The target was a ketosteroid isomerase-related protein from Hymenobacter.

Target sequence: MNITATPTDTARQALRLLAAIHTGGPIEPYLAMLTDDFVFYMPVGPFKGRNEGRERAAECYRQIAASGPHILYEEPFRITANGDTVVLEFEDGGTLFGGTPYHNRIAASFDVRDGKIAAYREYFGEIDVDLMVGMAGIAAQ

Starting minibinder sequence: SEEEDYEEFMKLAQELIDMLKNGSDDREKMKRILRRMQEIAKKNPDGEHGGKYKYSTSMLQQAIEMM

Predicted starting complex, target first:
């Protein structure tokens, strides 16, 4: 058990909980890590852009869990921290709806405050038509 | 009913996906299909499929915008 978590420890745990959502895990453990004034930014989808609040995050991740493909996160290949801001870079991949293979490179940026996540910013390395179609949650075959 | 709306939504989504995958240039037809999908999503915000309507419609809209 880590009695005193660093900002990096907190961000790594948050990323593990996010990863679990993409494979059918619950959303509540991630939501419990968020501050009351949490802000998050998504690169695509119905929540693209700036979003405020834990309840808005709950809406977002419920929809991802209901509609999203099975995506596996690889271990971060780079971790950069400056004070309370931590950026984790990793690759993810899996099979989208209809069996289409998926692979991308992601940057996940976290602002940590008092052992919780105050802000989250997600960046995709690649965005193209095949990705958007596969992420639509429709059997495209 | 919502079941009829869901069936229409899925047919429209499949047509739009086929057009995108085949590299169609008919953006106006794709936008018309998308608008009907958006209407179905607005009509059924809290139904069994409400999250799927919004998620899928948003992704396909963004795909069209990338063309």
């Amino acid at each position: 058990m880590n009695i005193t978590a660093t900002p990096t420890d907190t961000a790594r745990q948050a990323l593990r909980l996010l990863a679990a959502i993409h494979t059918g895990g619950p959303i509540e453990p991630y939501l419990a890590m968020l501050t009351d004034d949490f802000v998050f930014y998504m690169p695509v989808g119905p929540f693209k852009g700036r979003n405020e609040g834990r309840e808005r995050a709950a809406e977002c991740y419920r929809q991802i869990a209901a509609s999203g493909p099975h995506i596996l996160y690889e271990e971060p290949f780079r971790i950069t921290a400056n004070g309370d801001t931590v950026v984790l870079e990793f690759e993810d991949g899996g099979t989208l709806f209809g069996g289409t293979p998926y692979h991308n490179r992601i940057a996940a940026s976290f602002d940590v405050r008092d052992g919780k996540i105050a802000a989250y910013r997600e960046y995709f390395g690649e965005i193209d038509v095949d990705l958007m179609v596969g992420m639509a949650g429709i059997a495209a075959q | 009913s919502e079941e009829e709306d869901y069936e229409e939504f899925m047919k429209l989504a499949q047509e739009l996906i086929d057009m995108l995958k085949n590299g169609s240039d008919d953006r106006e037809k794709m936008k018309r299909i998308l608008r009907r999908m958006q209407e179905i999503a607005k009509k059924n915000p809290d139904g069994e499929h409400g999250g799927k309507y919004k998620y899928s419609t948003s992704m396909l809209q963004q795909a069209i915008e990338m063309m």

Nothing here was measured: every structure and every effect on binding was predicted by computation.

## Design 1: position 66

The first mutation was M to N at position 66, in the binder's third helix, where methionine rested against target I127 and D128. The predicted effect was strongly negative, and the starting design was retained. No reliable binding arrangement emerged, perhaps because a short, polar amide could not replace methionine's nonpolar packing.

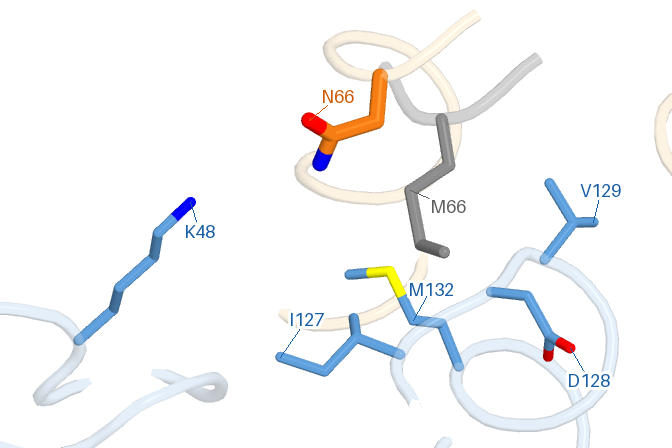
M to N at binder position 66 near target I127 and D128, with the old side chain gray, the new one orange and target residues blue. Each close-up shows one of several predicted models, with close polar atoms joined by dashes; a bond that most other predictions lack is treated as absent in the text.

## Design 2: position 13

In the first helix, A to F at position 13 enlarged a residue that touched target I138. Predicted affinity was essentially unchanged, so alanine stayed. The ring reached target F97, A136, G137 and A140, and binder M10 and K52 found new partners. However, binder M10 and I17 lost target I138, suggesting an exchange of contacts with no net benefit.

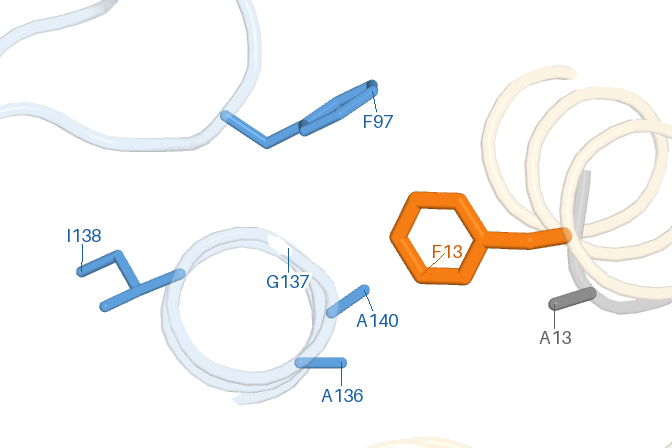
A to F at binder position 13, with target F97, A136, G137, I138 and A140.

## Design 3: position 66

M to L at position 66 put a branched side chain where methionine met target I127 and D128. This was predicted to improve binding, and it became the best design so far. Leucine kept both contacts and added target V129. Its compact hydrocarbon probably fitted well against the target's isoleucine and valine, with less flexibility to lose on binding.

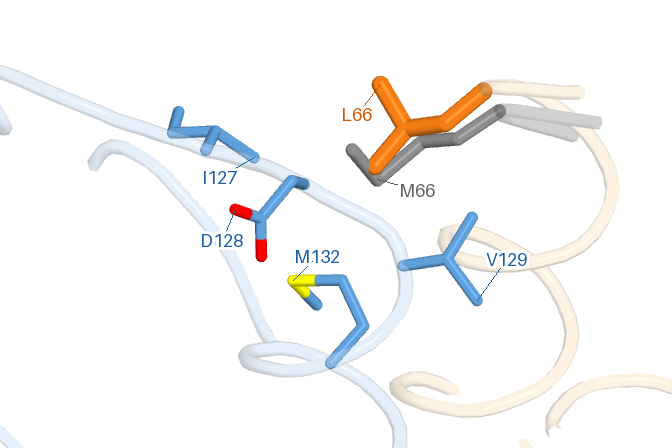
M to L at binder position 66, beside target I127, D128 and V129.

## Design 4: positions 13, 56 and 66

This design combined A to L at position 13, S to A at position 56 and L to F at position 66. Binder A13 had touched target I138, S56 had hydrogen-bonded to the backbone of target A136, and L66 had covered target I127 to V129. A large predicted loss ruled the combination out.

Binder L13 only grazed target A140, A56 kept its packing without the hydrogen bond, and F66 met target I127 and M132. The missing bond or the bulky ring could have been responsible, but their effects were not separated.

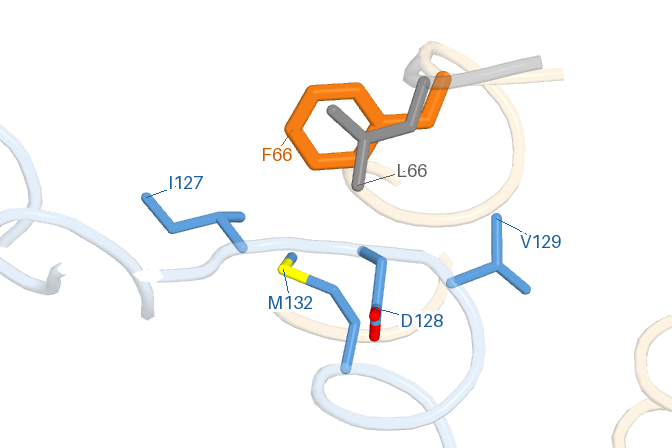
L to F at binder position 66, with target I127, D128, V129 and M132.

## Design 5: positions 54 and 62

K to N at position 54 was paired with Q to F at position 62. The lysine had leaned on target P46, while the glutamine touched target M132 and hydrogen-bonded to the backbone of target G45. The predicted effect was neutral, and neither mutation was kept.

Binder N54 hydrogen-bonded to target Q63, and F62 lay against target V44, I127 and M132. These additions may have offset the lost backbone bond.

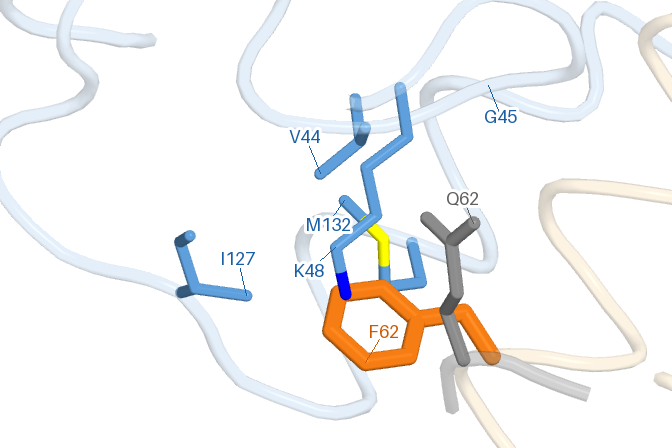
Q to F at binder position 62, among target V44, G45, I127 and M132.

## Design 6: positions 17, 56 and 59

Next came I to K at position 17, S to Y at position 56 and M to G at position 59. The isoleucine had contacted target V133 and I138, the serine had bonded to target A136, and the methionine had spanned target V44, G45, M132, M135 and A136. Predicted affinity decreased sharply, and the set was dropped.

The binder could not be placed with confidence. Plausibly, glycine emptied a central hydrophobic site, lysine brought charge to a nonpolar surface, or tyrosine crowded its neighbours.

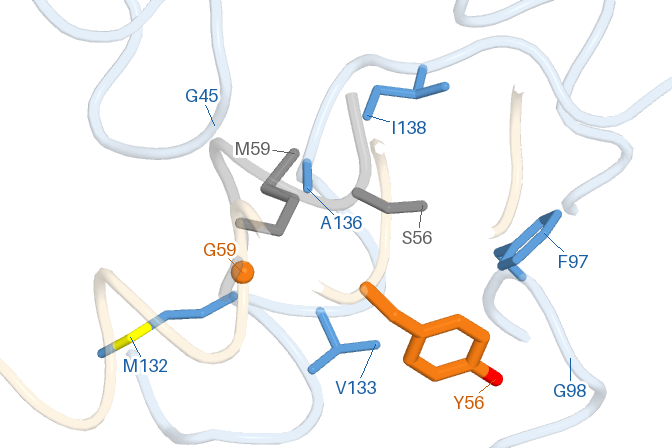
M to G at binder position 59 and S to Y at position 56, near target G45, M132 and A136.

## Design 7: positions 9, 60 and 66

The mutations were F to W at position 9, L to S at position 60 and L to M at position 66. Binder F9 had brushed target I138, L60 had met target V133 and A136, and L66 had lain along target I127 to V129. The combination was expected to reduce affinity greatly and was discarded.

Binder W9 made no lasting contact, S60 scarcely reached target A136, and M66 lacked the contact with target V129. Restoring methionine undid an earlier gain, and the small, polar serine probably cost further packing.

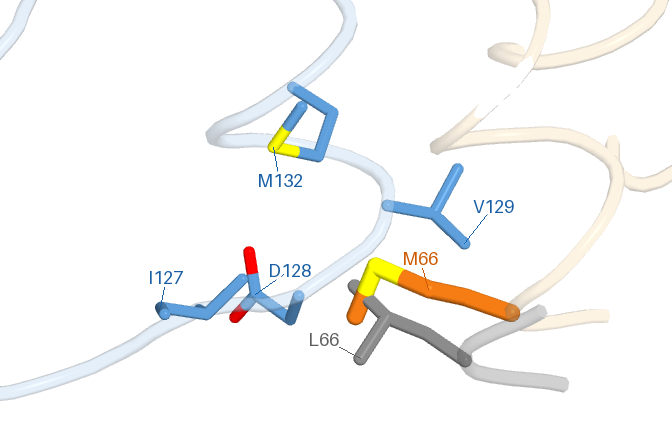
L to M at binder position 66, beside target I127, D128 and V129.

## Design 8: position 13

A to M at position 13 lengthened the side chain next to target I138. Binding was predicted to stay about the same, and alanine was retained. Methionine only skimmed target A136. As with phenylalanine, extra bulk here seemed to be tolerated without being useful.

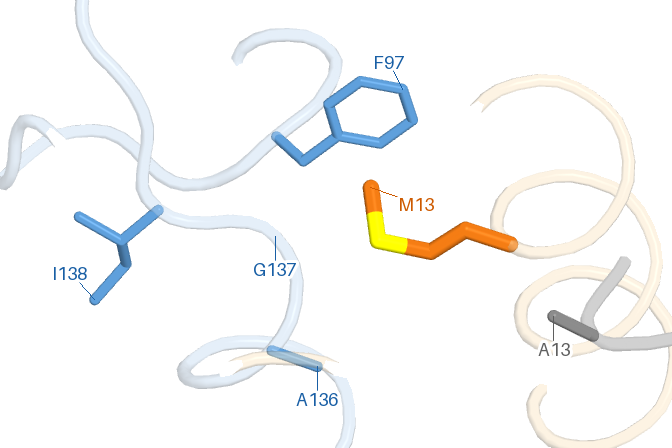
A to M at binder position 13, near target A136 and I138.

## Design 9: positions 13, 62 and 63

This design joined A to V at position 13, Q to N at position 62 and A to Y at position 63. Binder A13 had touched target I138, while binder Q62 and A63 both met target M132, the glutamine also bonding to target G45. The mutations were predicted to impair binding severely, and none was carried forward.

No dependable model of the complex resulted. Asparagine may have been too short for the backbone bond, or tyrosine too large for alanine's space.

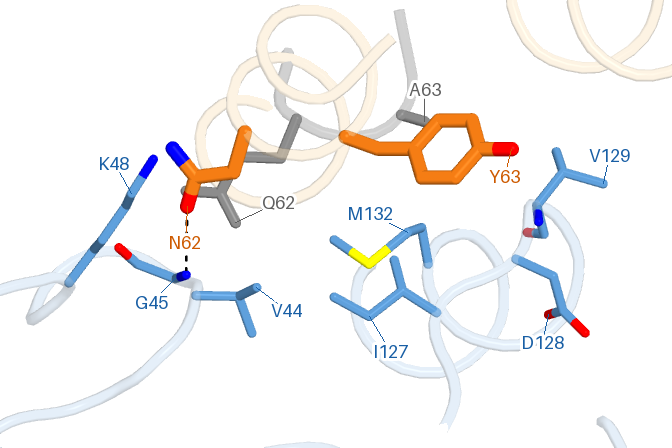
Q to N at binder position 62 and A to Y at position 63, with target G45 and M132.

## Design 10: position 63

A to L at position 63 was made alone, where the binder's methyl group sat against target M132. The predicted loss was large, so alanine remained. The variant had no credible bound position. Since leucine is also nonpolar and suits helices, size was the likely problem: the third helix apparently lay too close to the target to admit it.

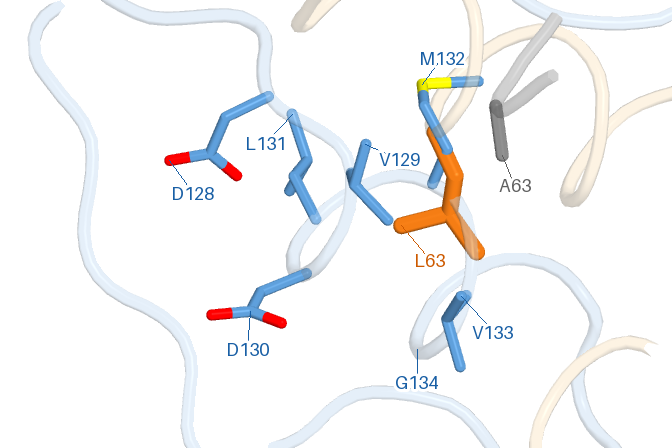
A to L at binder position 63, overlaid on the earlier design's pose near target V129, M132 and V133.

## Design 11: positions 60 and 66

L to Q at position 60 accompanied L to Q at position 66. The first leucine had touched target V133 and A136, the second target I127 to V129. Predicted affinity decreased steeply, and both leucines were kept. The binding arrangement became uncertain, probably because amides pay a price for leaving water to face mostly nonpolar surfaces.

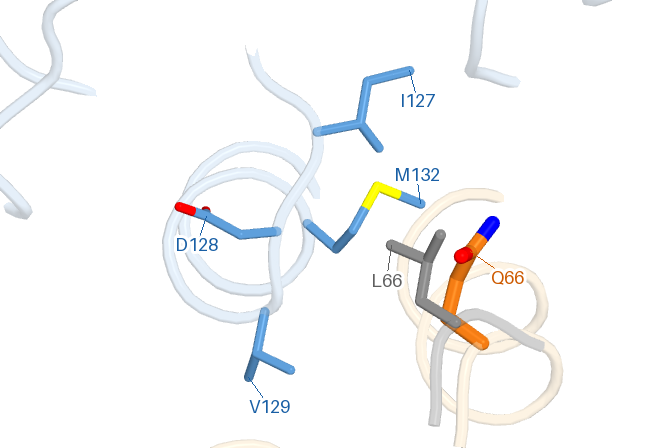
L to Q at binder position 66, alongside target I127, D128 and V129.

## Design 12: positions 51 and 55

Early in the third helix, G to D at position 51 was combined with Y to M at position 55. Glycine had no consistent target contact, and tyrosine rested on target P46. The predicted effect was positive, and both mutations joined L66 in the best design so far.

Binder D51 now reached target Q63, while M55 touched target P46, Q63 and A139. Aspartate offered the glutamine a polar partner, and flexible methionine may have followed the surface better than a rigid ring. Either could have supplied the gain.

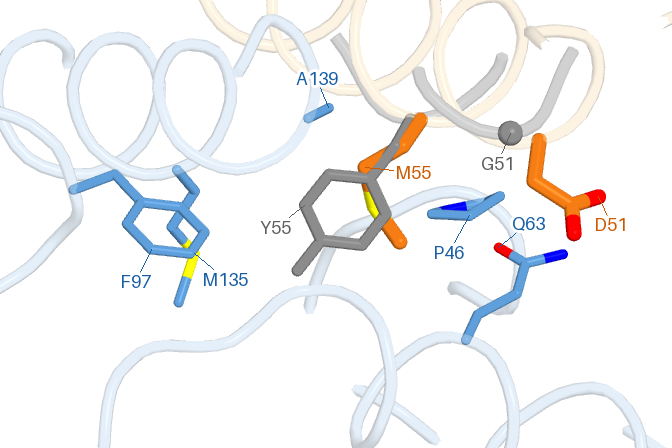
Y to M at binder position 55 and G to D at position 51, with target P46, Q63 and A139.

## Design 13: position 58

S to N at position 58 replaced a serine that lay against target G45 and P46 and hydrogen-bonded to the glycine's backbone. The mutation was expected to reduce affinity and was not adopted. Asparagine preserved the packing but lost the bond, suggesting that its longer side chain misplaced the polar group against this target loop.

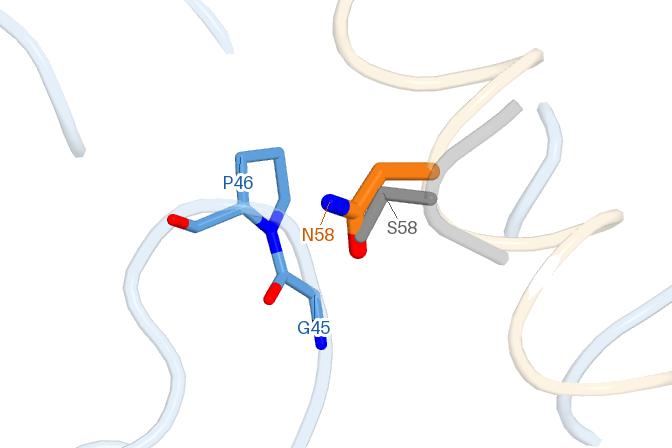
S to N at binder position 58, next to target G45 and P46.

## Design 14: positions 6 and 62

Y to V at position 6 came with Q to V at position 62. The tyrosine had lightly touched target A140 and Q141, and the glutamine had contacted target M132 and bonded to target G45. The pair was set aside after a strongly negative predicted effect.

Binder V6 had no persistent contact, and V62 kept only target M132. Losing the backbone bond, together with valine's poor fit in helices, offered a plausible explanation.

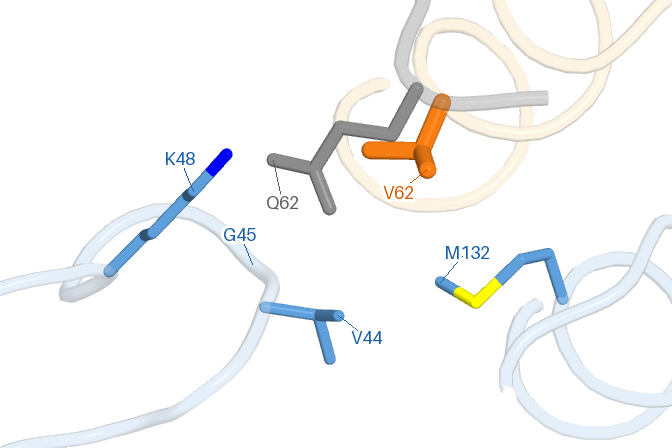
Q to V at binder position 62, near target V44, G45 and M132.

## Design 15: position 59

M to F at position 59 placed a ring where methionine touched target G45, M132, M135 and A136. Predicted affinity increased, making this the best design so far. Phenylalanine held those contacts and added target V44 and P46, probably filling the space between the target's loop and helix more completely. Binder S58 lost its hydrogen bond to target G45, a cost that the added packing apparently outweighed.

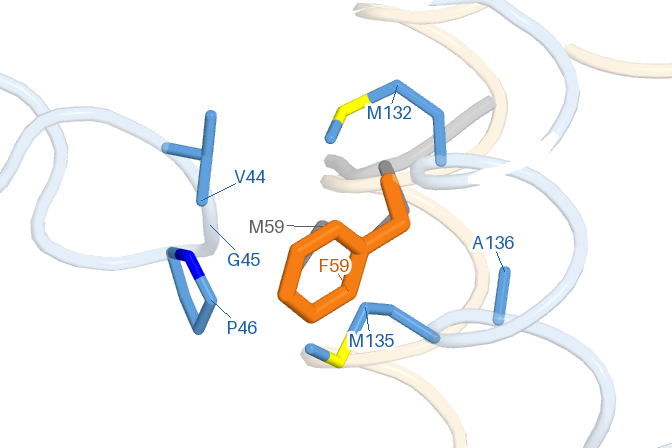
M to F at binder position 59, among target V44, G45, P46, M132, M135 and A136.

## Design 16: positions 55, 59 and 60

This design introduced M to K at position 55, F to A at position 59 and L to D at position 60. In the best design so far, binder M55 touched target Q63 and S67, F59 bridged the target's loop and helix, and L60 met target A136. The predicted loss was severe, and all were rejected.

No trustworthy placement was found. Removing the ring while adding charges nearby probably dismantled the hydrophobic centre of the interface.

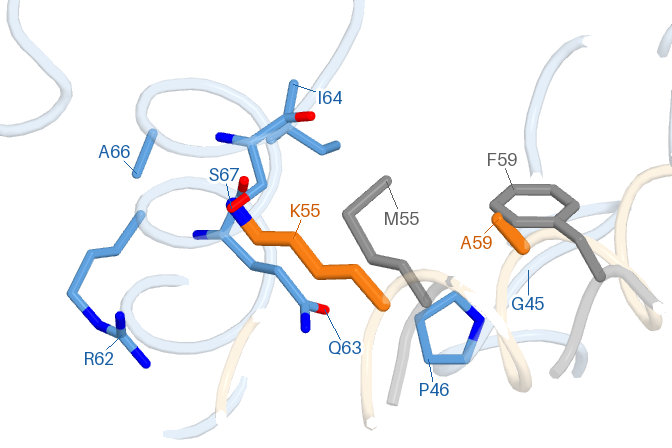
F to A at binder position 59 and M to K at position 55, overlaid on the earlier design's pose near target G45, P46, Q63 and S67.

## Design 17: positions 13 and 66

A to Q at position 13 was tested with L to K at position 66. By now the alanine had no stable target contact, and the leucine touched target D128 and V129. The pair was predicted to impair binding and was not kept.

Binder Q13 hydrogen-bonded to the backbone of target G137, while K66 lay against target I127 and D128. Lysine's long hydrocarbon stem may have partly substituted for leucine, but it missed target V129 and showed no salt bridge to the aspartate.

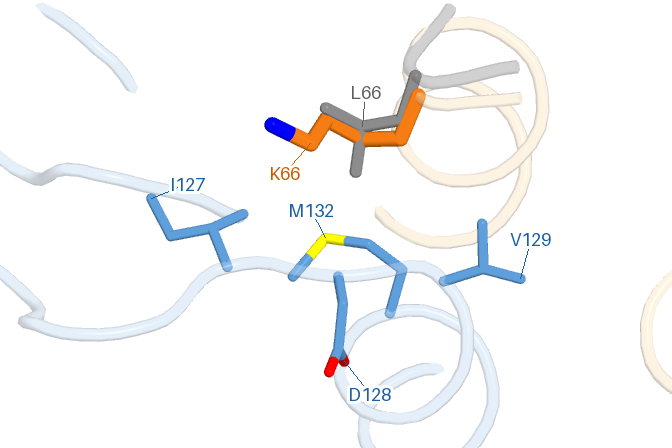
L to K at binder position 66, with target I127, D128 and V129.

## Design 18: positions 9, 17 and 66

Here the mutations were F to L at position 9, I to L at position 17 and L to S at position 66. Binder F9 had grazed target I138, I17 had touched target V133, and L66 had met target D128 and V129. Predicted affinity decreased greatly, leaving the best design so far unchanged.

The complex could not be modelled reliably. Serine was a reasonable suspect, since another short, polar residue at position 66 had produced a similar result alone, though the other mutations may have contributed.

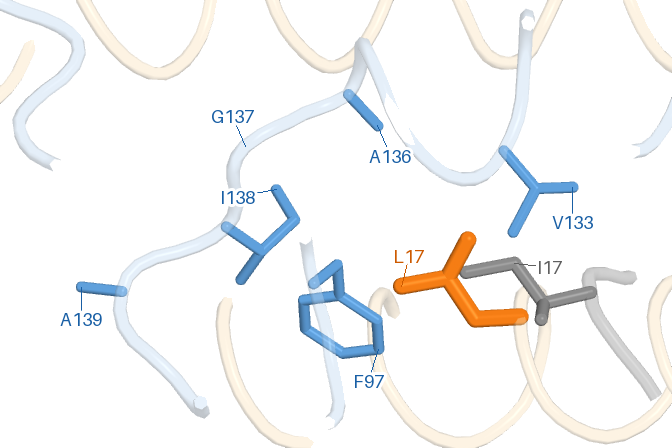
I to L at binder position 17, near target V133, A136 and I138.

## Design 19: positions 17, 56 and 67

This design brought together I to M at position 17, S to V at position 56 and M to L at position 67. The isoleucine had contacted target V133, the serine now rested on target I138, and the terminal methionine brushed target V129. The combination was expected to enhance affinity, and all its mutations were kept.

Binder M17 extended across target V133, A136 and G137, V56 met target A139 and A140, and L67 remained marginal. Binder M10 shifted from target I138 to A140, whose backbone also hydrogen-bonded to binder K52. A closer fit around the target's last helix probably helped, although no mutation could be credited individually.

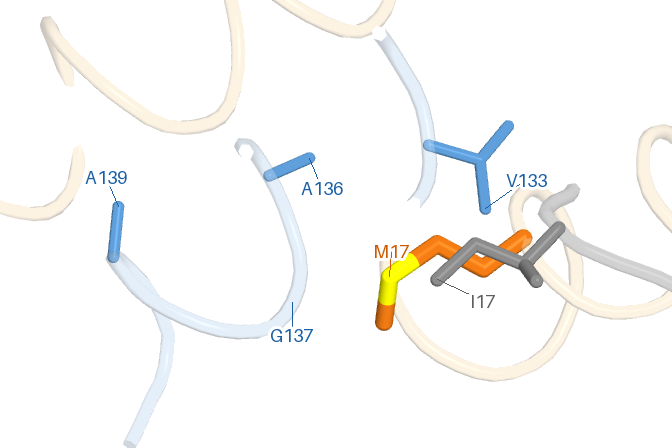
I to M at binder position 17, with target V133, A136, G137 and A139.

## What the predictions favored

Design 19 was the best overall, with a large predicted gain over the start. It carried the new residues M17, D51, M55, V56, F59, L66 and L67.

Final minibinder sequence: SEEEDYEEFMKLAQELMDMLKNGSDDREKMKRILRRMQEIAKKNPDGEHGDKYKMVTSFLQQAIELL

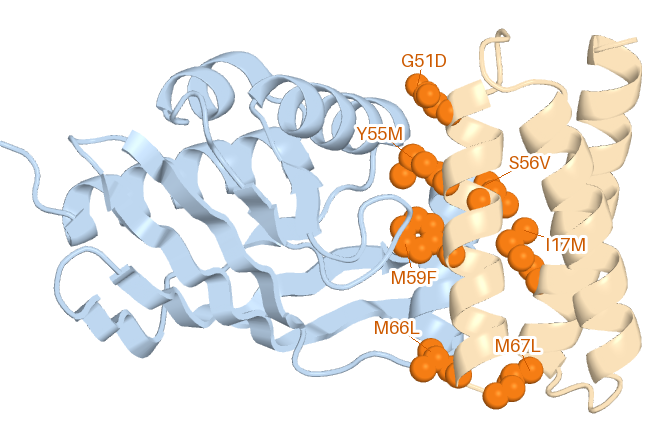
The whole final complex, with the target pale blue, the binder pale orange and side chains that differ from the start shown as orange spheres.

The predictions favored a mostly hydrophobic face on the binder's third helix, with side chains sized to each site. The clearest preferences came from single mutations: phenylalanine at position 59 between the target's G45 loop and last helix, leucine at 66 against target I127 to V129, and a small alanine at 63 against target M132. Combined mutations gave less direct support for nonpolar residues at binder positions 17, 55, 56 and 60. Binder L20, never varied, added packing against target V129 and V133.

Polar residues bordered this face. In the final model, binder Q62 and K52 hydrogen-bonded to the target backbone, and binder D51 bonded to target Q63. Serine was preferred to asparagine at binder position 58, while a design with phenylalanine at 62 broke even, suggesting that packing could sometimes replace a hydrogen bond.

The predictions argued against bulk at binder position 63, polar or charged residues at 60 and 66, and very small residues at 59, although several of these were seen only in combination. Enlarging position 13 offered no predicted benefit, even when it created new contacts.